# Editing a minibinder against ribulose-phosphate 3-epimerase

The target is ribulose-phosphate 3-epimerase from Pseudomonadota.

Target sequence: MVKPVDRIVPDFAAAGASIITFHPEASEHVDRTLQLIKENGCKAGLVFNPATPLSYLDYVMDKLDVILLMSVNPGFGGQSFIPQTLDKLREVRRRIDESGFDIRLEVDGA

Starting binder: RELLRRRTDIPGYVTLGEQLEMFFRLYAEVYRRDGRLTDADRRAVAREVERRFRAAGRPYERTSDDESRIYQALFERLARRDGYPR

Co-folded model of the target and the binder:
């Protein structure tokens, strides 16, 4: 059902969704999926698992409303995040700032 | 700290992926068993999806109550339109 994810986007919009995110690995054509979401009146975004490469951002920043970074490591030593997660967060913030687009950066699992 | 946001605080926020497929499988089980899906069932399905993903060692994205209502609404729309089999 969710692969290809494009087929269900209009039905999601009709069901009350206003912001639709997806994992880029689930789409055969990420830029097309983003465009379809926006054409259906929704804000569009990408979700990155810790292992998902940031190269998925390389050519789609103009179509993004939100970027969600997942953190799945609960044993990060108390008061500090895993350095890799923090590095990834800083890099995405840098790309957003350099792009000039209004993109919301979110982190889950912190 | 100021960069931390919970997507569960944003109405109408949904994610396409394997979690949605699991929601639909479990919704179908409840409908097949009981002929309907109550609010308690919907919430129990959300807890069961979380448990299954964590038990499998897969990343789990927390699903808000608002998000799960949208998932149920989508499931019911598709079931009515397509004669969704169990």
């Amino acid at each position: 059902m969710v692969k290809p994810v494009d087929r269900i986007v209009p039905d999601f919009a009709a069901a009350g969704a206003s912001i639709i995110t997806f994992h880029p690995e689930a789409s055969e054509h990420v830029d097309r999926t983003l465009q379809l979401i926006k054409e259906n009146g929704c804000k569009a975004g990408l979700v990155f698992n810790p292992a998902t490469p940031l190269s998925y951002l390389d050519y789609v920043m103009d179509k993004l409303d939100v970027i969600l970074l997942m953190s799945v490591n609960p044993g990060f030593g108390g008061q500090s995040f895993i350095p890799q997660t923090l590095d990834k967060l800083r890099e995405v913030r840098r790309r957003i700032d350099e792009s000039g687009f209004d993109i919301r950066l979110e982190v889950d699992g912190a | 700290r100021e960069l931390l946001r919970r997507r569960t605080d944003i109405p109408g926020y949904v994610t396409l992926g394997e979690q949605l497929e699991m929601f639909f499988r479990l919704y179908a089980e409840v409908y097949r068993r009981d002929g309907r899906l109550t609010d308690a069932d919907r919430r129990a399905v959300a807890r069961e999806v979380e448990r299954r993903f964590r038990a499998a060692g897969r990343p789990y994205e927390r699903t808000s109550d608002d998000e799960s209502r949208i998932y149920q609404a989508l499931f019911e729309r598709l079931a009515r339109r397509d004669g969704y089999p169990r």

All structures and outcomes here are computed predictions, and none comes from a laboratory measurement.

## Step 1: R81T

Binder R81, in helix 3, forms a salt bridge with target D11. What happens when a short, neutral threonine takes its place?

Result: The variant ranks about the same as the start, which remains the current lead. T81 has no lasting contact with the target, so the bridge seems to add little, as is common for charge pairs exposed to water.

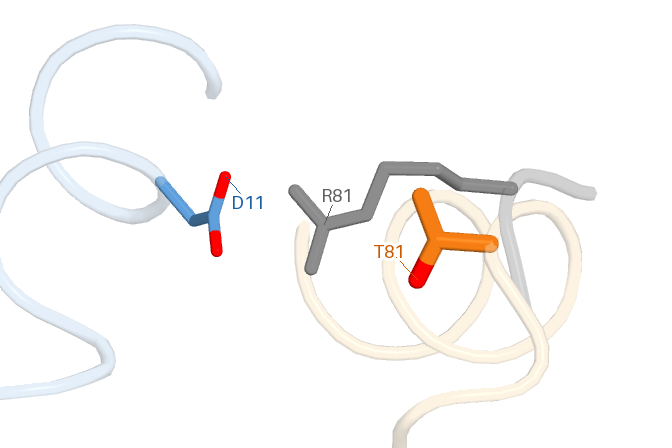
R81T beside target D11, with the old side chain in gray, the new one in orange and the target in blue. Dashes in these pictures mark polar contacts in a single prediction; the text goes by what most predictions agree on, which may be fewer bonds.

## Step 2: I70S

Earlier in helix 3, binder I70 rests against target F12, A15, G16 and A17. How does a small, polar serine fare here?

Result: It ranks worse, and I70 stays. The variant cannot be placed on the target with confidence, so its contacts are unknown. Serine is probably a poor cover for this largely nonpolar patch.

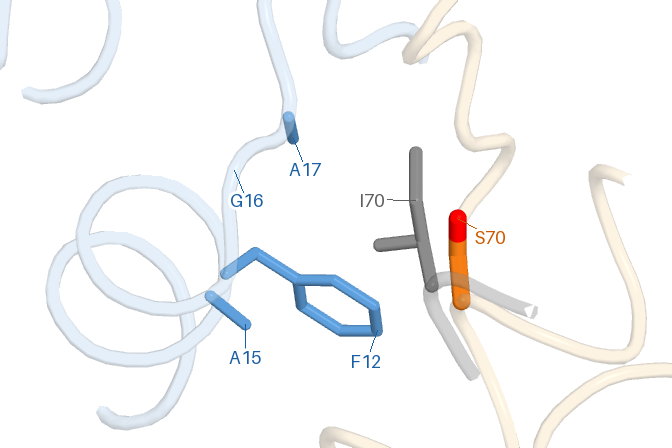
I70S with target F12, A15, G16 and A17.

## Step 3: V14I

V14 lies in the binder's strand, pairing its backbone with target I19 and T21 while its side chain meets target F12, A17 and I20. What does isoleucine's extra carbon do?

Result: The ranking hardly moves, and the current lead keeps valine. I14 preserves the backbone hydrogen bonds but no longer touches target I20, and binder L3 leaves target L89. Both side chains are beta-branched and suit a strand, which may explain the tie.

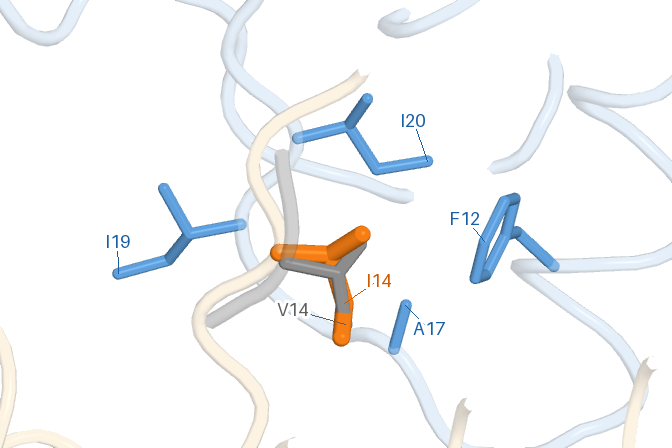
V14I among target F12, A17, I19 and I20.

## Step 4: L74Q

Binder L74, in helix 3, leans on D11 and F12 of a target helix. Can glutamine, similar in size but polar, stand in for it?

Result: This design ranks far worse and is set aside. No reliable arrangement of the complex emerges. A likely cause is that an amide pressed against the ring of target F12 gives up water without finding good hydrogen-bond partners.

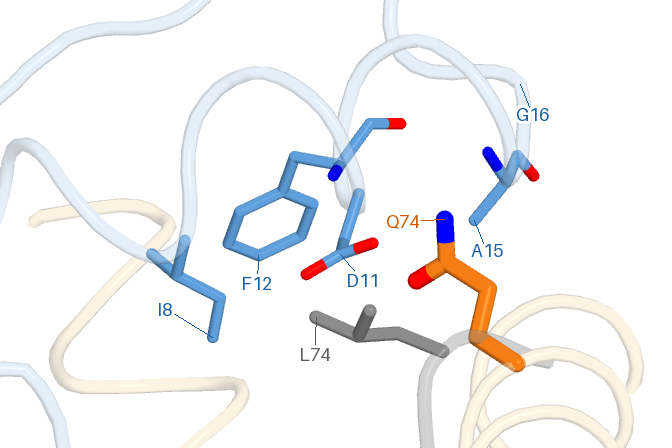
L74Q laid onto the earlier design's pose, near target I8, D11, F12 and A15.

## Step 5: E61R

E61, in a binder loop, hydrogen-bonds to target H23 and lies against target M70. What follows from reversing its charge?

Result: E61R ranks better and becomes the current lead. R61 gives up the bond to H23, keeps M70 and reaches target D108. Binder Y13 gains packing against target E106 and binder P59 against M70, while binder L3 loses target L89. Removing a negative charge near the acidic D108 plausibly helps.

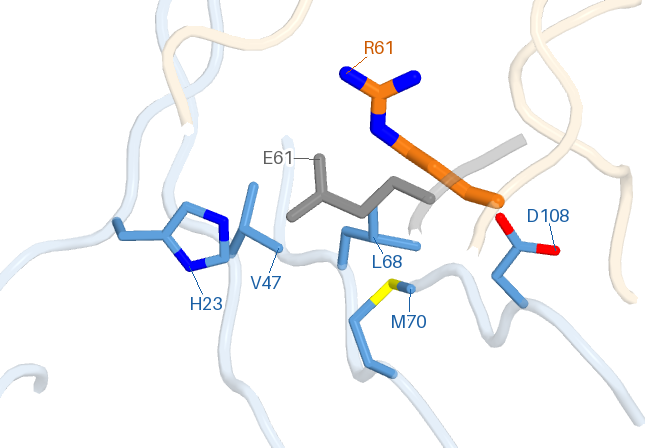
E61R with target H23, V47, L68, M70 and D108.

## Step 6: P59T

In the same loop, binder P59 now sits against target P50 and M70. How does the design respond to threonine?

Result: It ranks far worse, so proline stays. The predicted placement is too uncertain to read contacts from. Proline's ring restricts the backbone, and it may hold this loop in a shape that fits the target as well as supplying nonpolar surface.

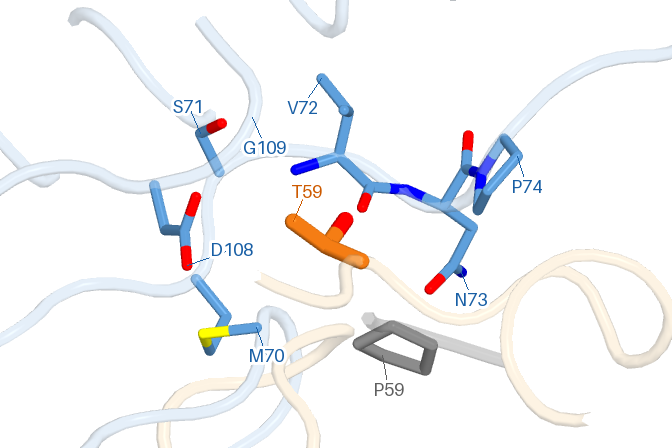
P59T laid onto the earlier design's pose, near target M70, P74 and D108.

## Step 7: R61L

Binder R61 lies along target M70 and D108. What if this loop position carries an uncharged leucine?

Result: Leucine ranks better and is carried forward. L61 retains both neighbors and adds target L68. With a leucine and a methionine lining it, this site appears to reward nonpolar packing more than a positive charge beside D108.

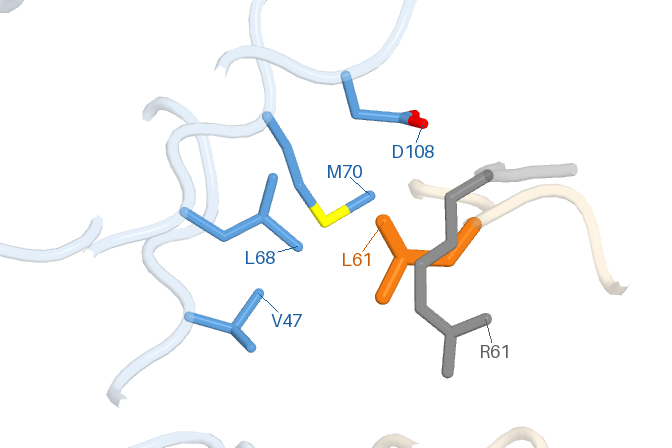
R61L with target V47, L68, M70 and D108.

## Step 8: Y13H

On the binder's strand, Y13 covers target I19, T21 and E106 and hydrogen-bonds to E106. Can histidine's smaller ring do the same job?

Result: The edit ranks worse and is dropped. H13 still touches I19 and T21 and hydrogen-bonds to T21 and E106, but no longer packs against E106. Binder R5, R7 and I10 pick up contacts, while binder L61 loses target L68 and binder A73 loses target A15. Tyrosine's broader surface may be worth more than an added hydrogen bond.

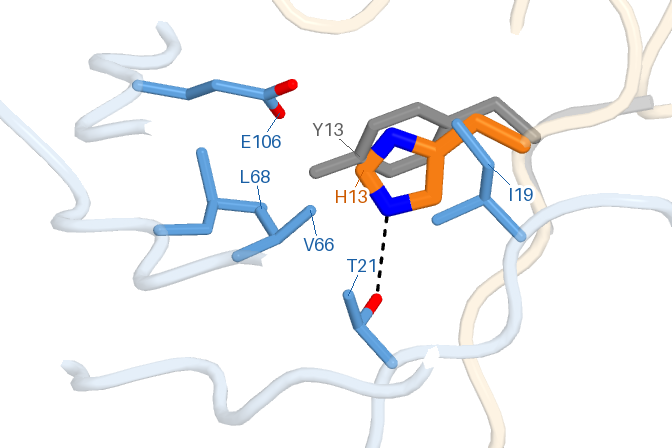
Y13H with target I19, T21, V66, L68 and E106.

## Step 9: L74V

Back in helix 3, binder L74 contacts target D11 and F12. What does shortening it to valine do?

Result: L74V ranks better, giving a new current lead. V74 meets the same residues, while binder L16 loses target I8 and binder I70 loses target A15 and G16. The contacts do not explain the gain, though a smaller nonpolar group may fit more easily between the helices.

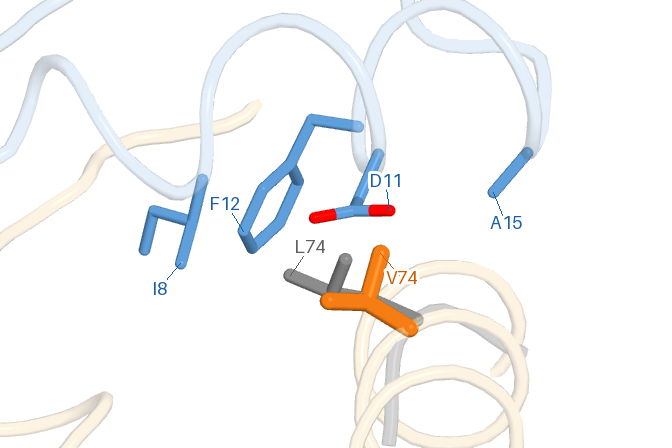
L74V facing target I8, D11, F12 and A15.

## Step 10: E2R

E2, in the binder's N-terminal loop, only grazes target R104. Does switching it to arginine matter?

Result: The design ranks better, and R2 joins the current lead. R2 itself holds no consistent contact, but the backbone of binder R5 gains a hydrogen bond to target R104. The benefit looks indirect, perhaps a change in how the loop settles.

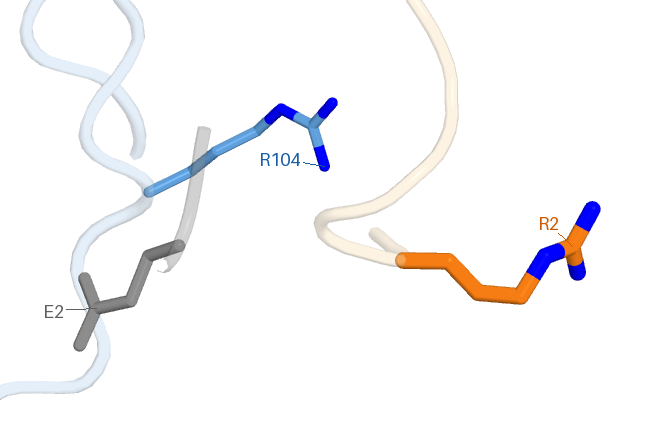
E2R near target R104, with the old binder laid onto the new pose.

## Step 11: V74G

Binder V74 sits against target D11 and F12. What happens when glycine removes the side chain altogether?

Result: The two rank about level, and valine stays. G74 only brushes target F12 and A15. Binder L16 regains target I8 and binder R7 and E18 find new contacts, while binder V14 loses some of its own. These shifts may offset each other. Since even glycine is tolerated, glutamine's trouble probably comes from its polar bulk more than from lost packing.

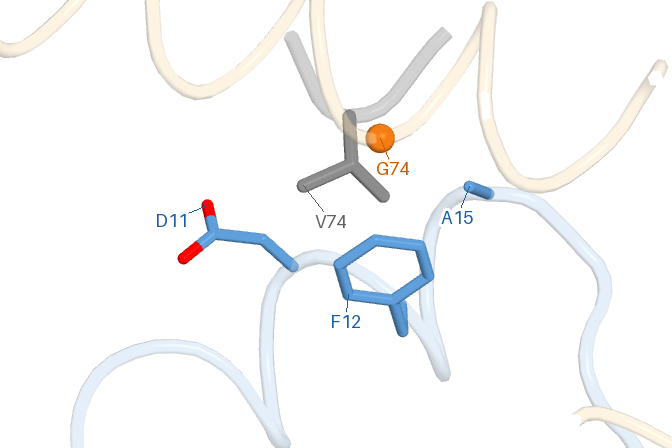
V74G with target D11, F12 and A15.

## Step 12: R62E

Binder R62 follows L61 in the loop but has no regular partner on the target. Does a charge reversal register here?

Result: There is no real change in rank, and R62 is kept. E62 finds no partner either, which suggests that charge matters little at this position.

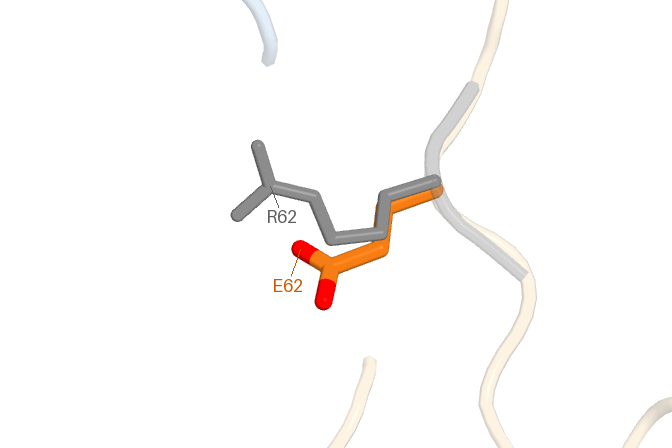
R62E, with no target residue close enough to be drawn.

## Step 13: R54I

From helix 2, binder R54 reaches P74 in a target loop. How does a shorter, nonpolar isoleucine compare?

Result: It ranks about the same, leaving the current lead as it is. I54 makes no sustained contact with the target, so arginine's touch on P74 appears dispensable.

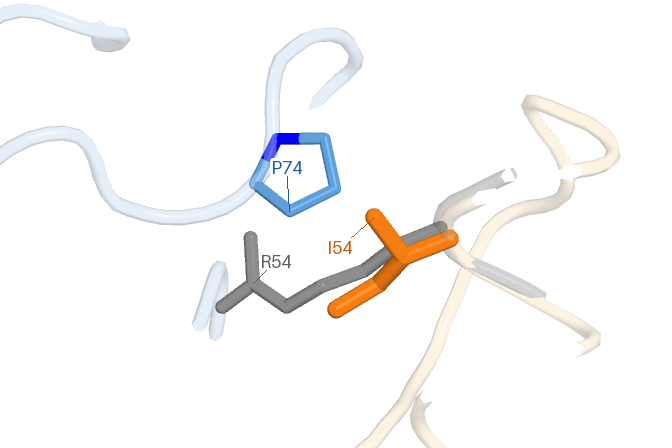
R54I beside target P74.

## Step 14: L20A

Binder L20, in helix 1, nestles against target V2 and F12. What comes of trimming it to alanine?

Result: The rank is essentially unchanged, and leucine remains. A20 falls out of contact and binder R5 loses its bond to target R104, but binder F24 now meets target F12. That neighbor, a helical turn away, may make up for the missing leucine.

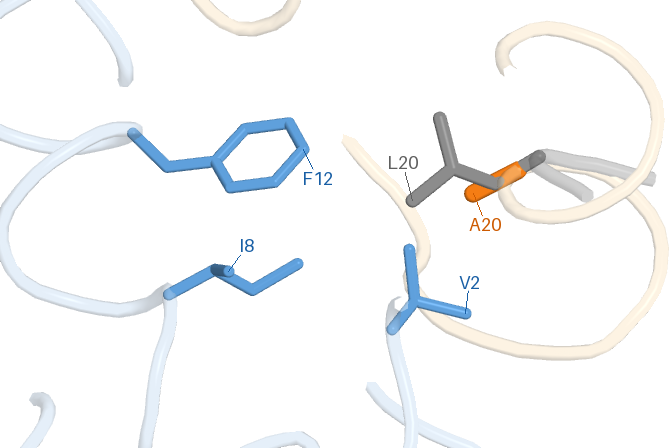
L20A with target V2, I8 and F12.

## Step 15: G17S

Binder G17, in the loop just after the strand, skims target V2 and H23. What does adding a serine side chain do?

Result: G17S ranks on a par with the current lead and is not adopted. S17 makes only faint contact with H23. Binder T15 gains target V47, while binder V14 loses a backbone hydrogen bond to target T21. There seems to be room for serine, but little for it to do.

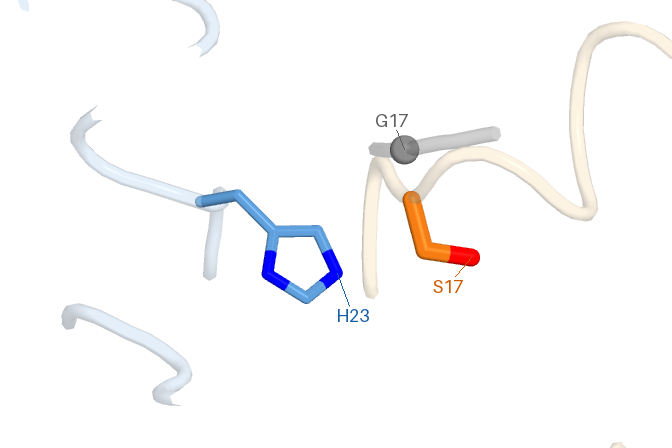
G17S next to target H23.

## Step 16: Y13L

Binder Y13 spans target I19, T21 and E106, with a hydrogen bond to the last. Can a purely nonpolar leucine replace it?

Result: Leucine ranks worse, so tyrosine is retained. L13 packs only against I19. Binder R5, R7 and P11 lose their polar links to target R104, D108 and S18, although binder E18 gains a salt bridge with target K3. Taken with Y13H, this suggests the site prefers a large ring whose polar tip reaches E106.

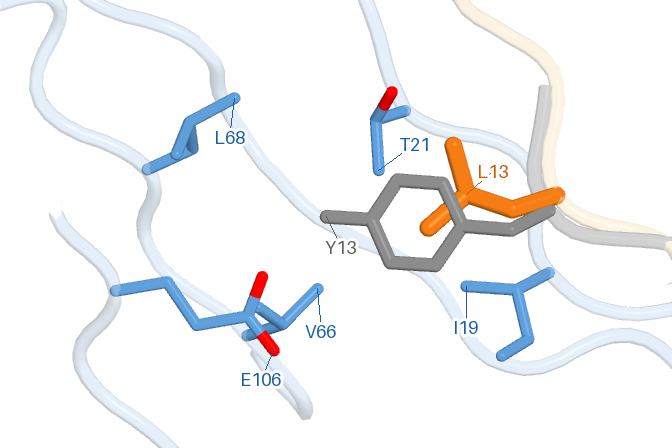
Y13L with target I19, T21, V66, L68 and E106.

## Step 17: L61I

Binder L61 touches target L68, M70 and D108. Does moving the side chain's branch point, as isoleucine does, make a difference?

Result: The designs rank about equally, and L61 stays. I61 keeps only M70. Binder R54 gains a hydrogen bond to the backbone of target A110, and binder V14 loses one to target T21. Nonpolar character may count for more here than the particular contact with L68.

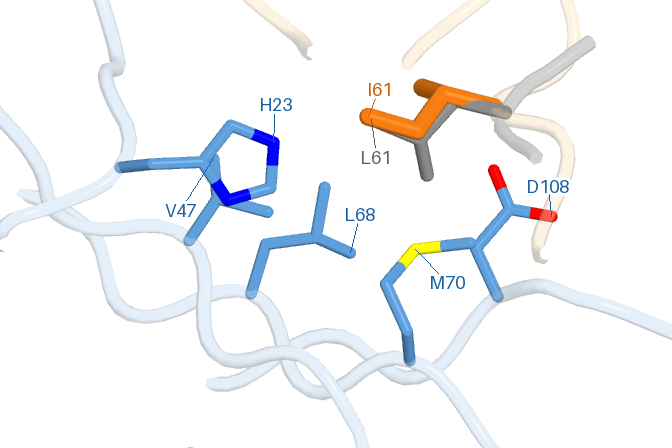
L61I among target H23, V47, L68, M70 and D108.

## Step 18: R77N

In the current lead, R77 of helix 3 forms a salt bridge with target D11. What if it becomes a neutral asparagine?

Result: The ranking holds roughly steady, and the edit is left out. N77 scarcely reaches D11, and binder P59 loses target N49. Binder R81 also pairs with D11, which may cushion the loss.

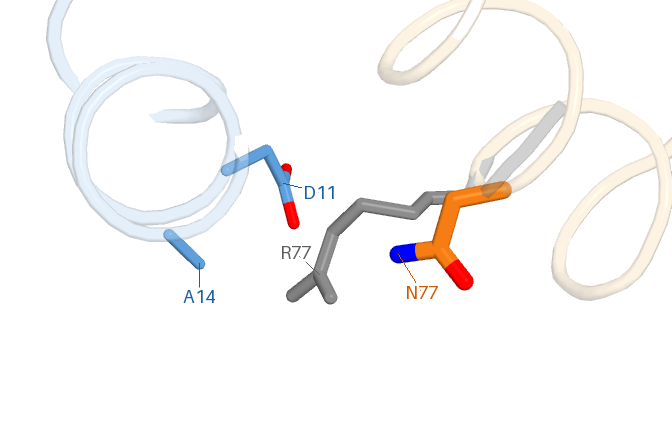
R77N with target D11 and A14.

## Step 19: R81K

One turn along, binder R81 makes its own salt bridge with target D11. How does lysine, with the same charge, compare?

Result: Lysine ranks much the same, so the current lead keeps arginine. K81 preserves the bridge. As threonine also ties without one, this position seems undemanding.

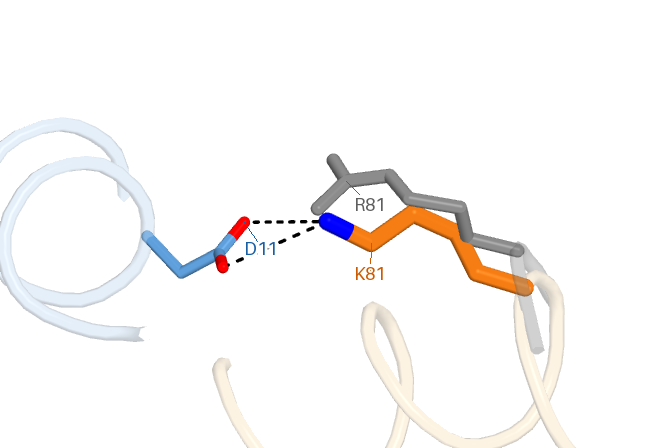
R81K beside target D11.

## The overall best: E2R, E61L and L74V

The best design is the current lead from step 10. It ranks far better than the start, and its interface is predicted with confidence.

Final binder: RRLLRRRTDIPGYVTLGEQLEMFFRLYAEVYRRDGRLTDADRRAVAREVERRFRAAGRPYLRTSDDESRIYQAVFERLARRDGYPR

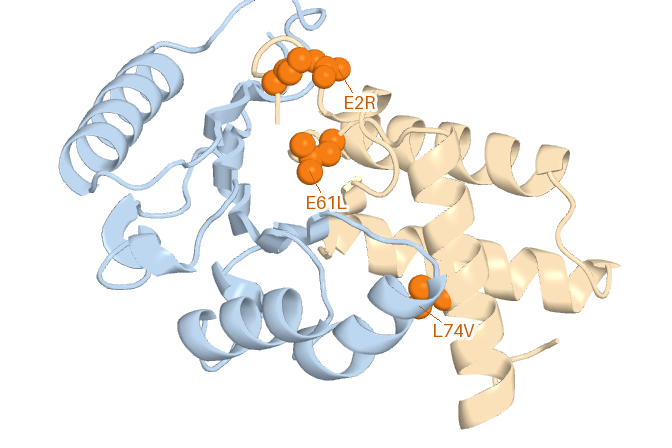
The whole final complex, with the target in pale blue, the binder in pale orange and the side chains that differ from the start as orange spheres.

## What this target wants from a binder

The predictions favor a binder whose residues G12 to L16 pair, backbone to backbone, with target S18 to T21. Along that stretch, tyrosine is preferred at binder position 13, where it covers target I19 and T21 and bonds to E106. Either valine or isoleucine serves at position 14.

Around target F12, the modelled interface is nonpolar, built from binder V14, L16, L20, I70, Y71 and V74. Isoleucine is favored over serine at 70, while 74 does best with something smaller than leucine. Near target M70, the predictions favor proline at binder position 59 and leucine or isoleucine at 61. Arginine is preferred to glutamate at binder position 2, apparently for indirect reasons.

The choices to avoid are polar side chains at binder positions 70 and 74, an acid at 61, and the loss of P59 or Y13. Binder positions 17, 20, 54, 62, 77 and 81 each tolerate the single edits tried, so they look like the places with the most freedom.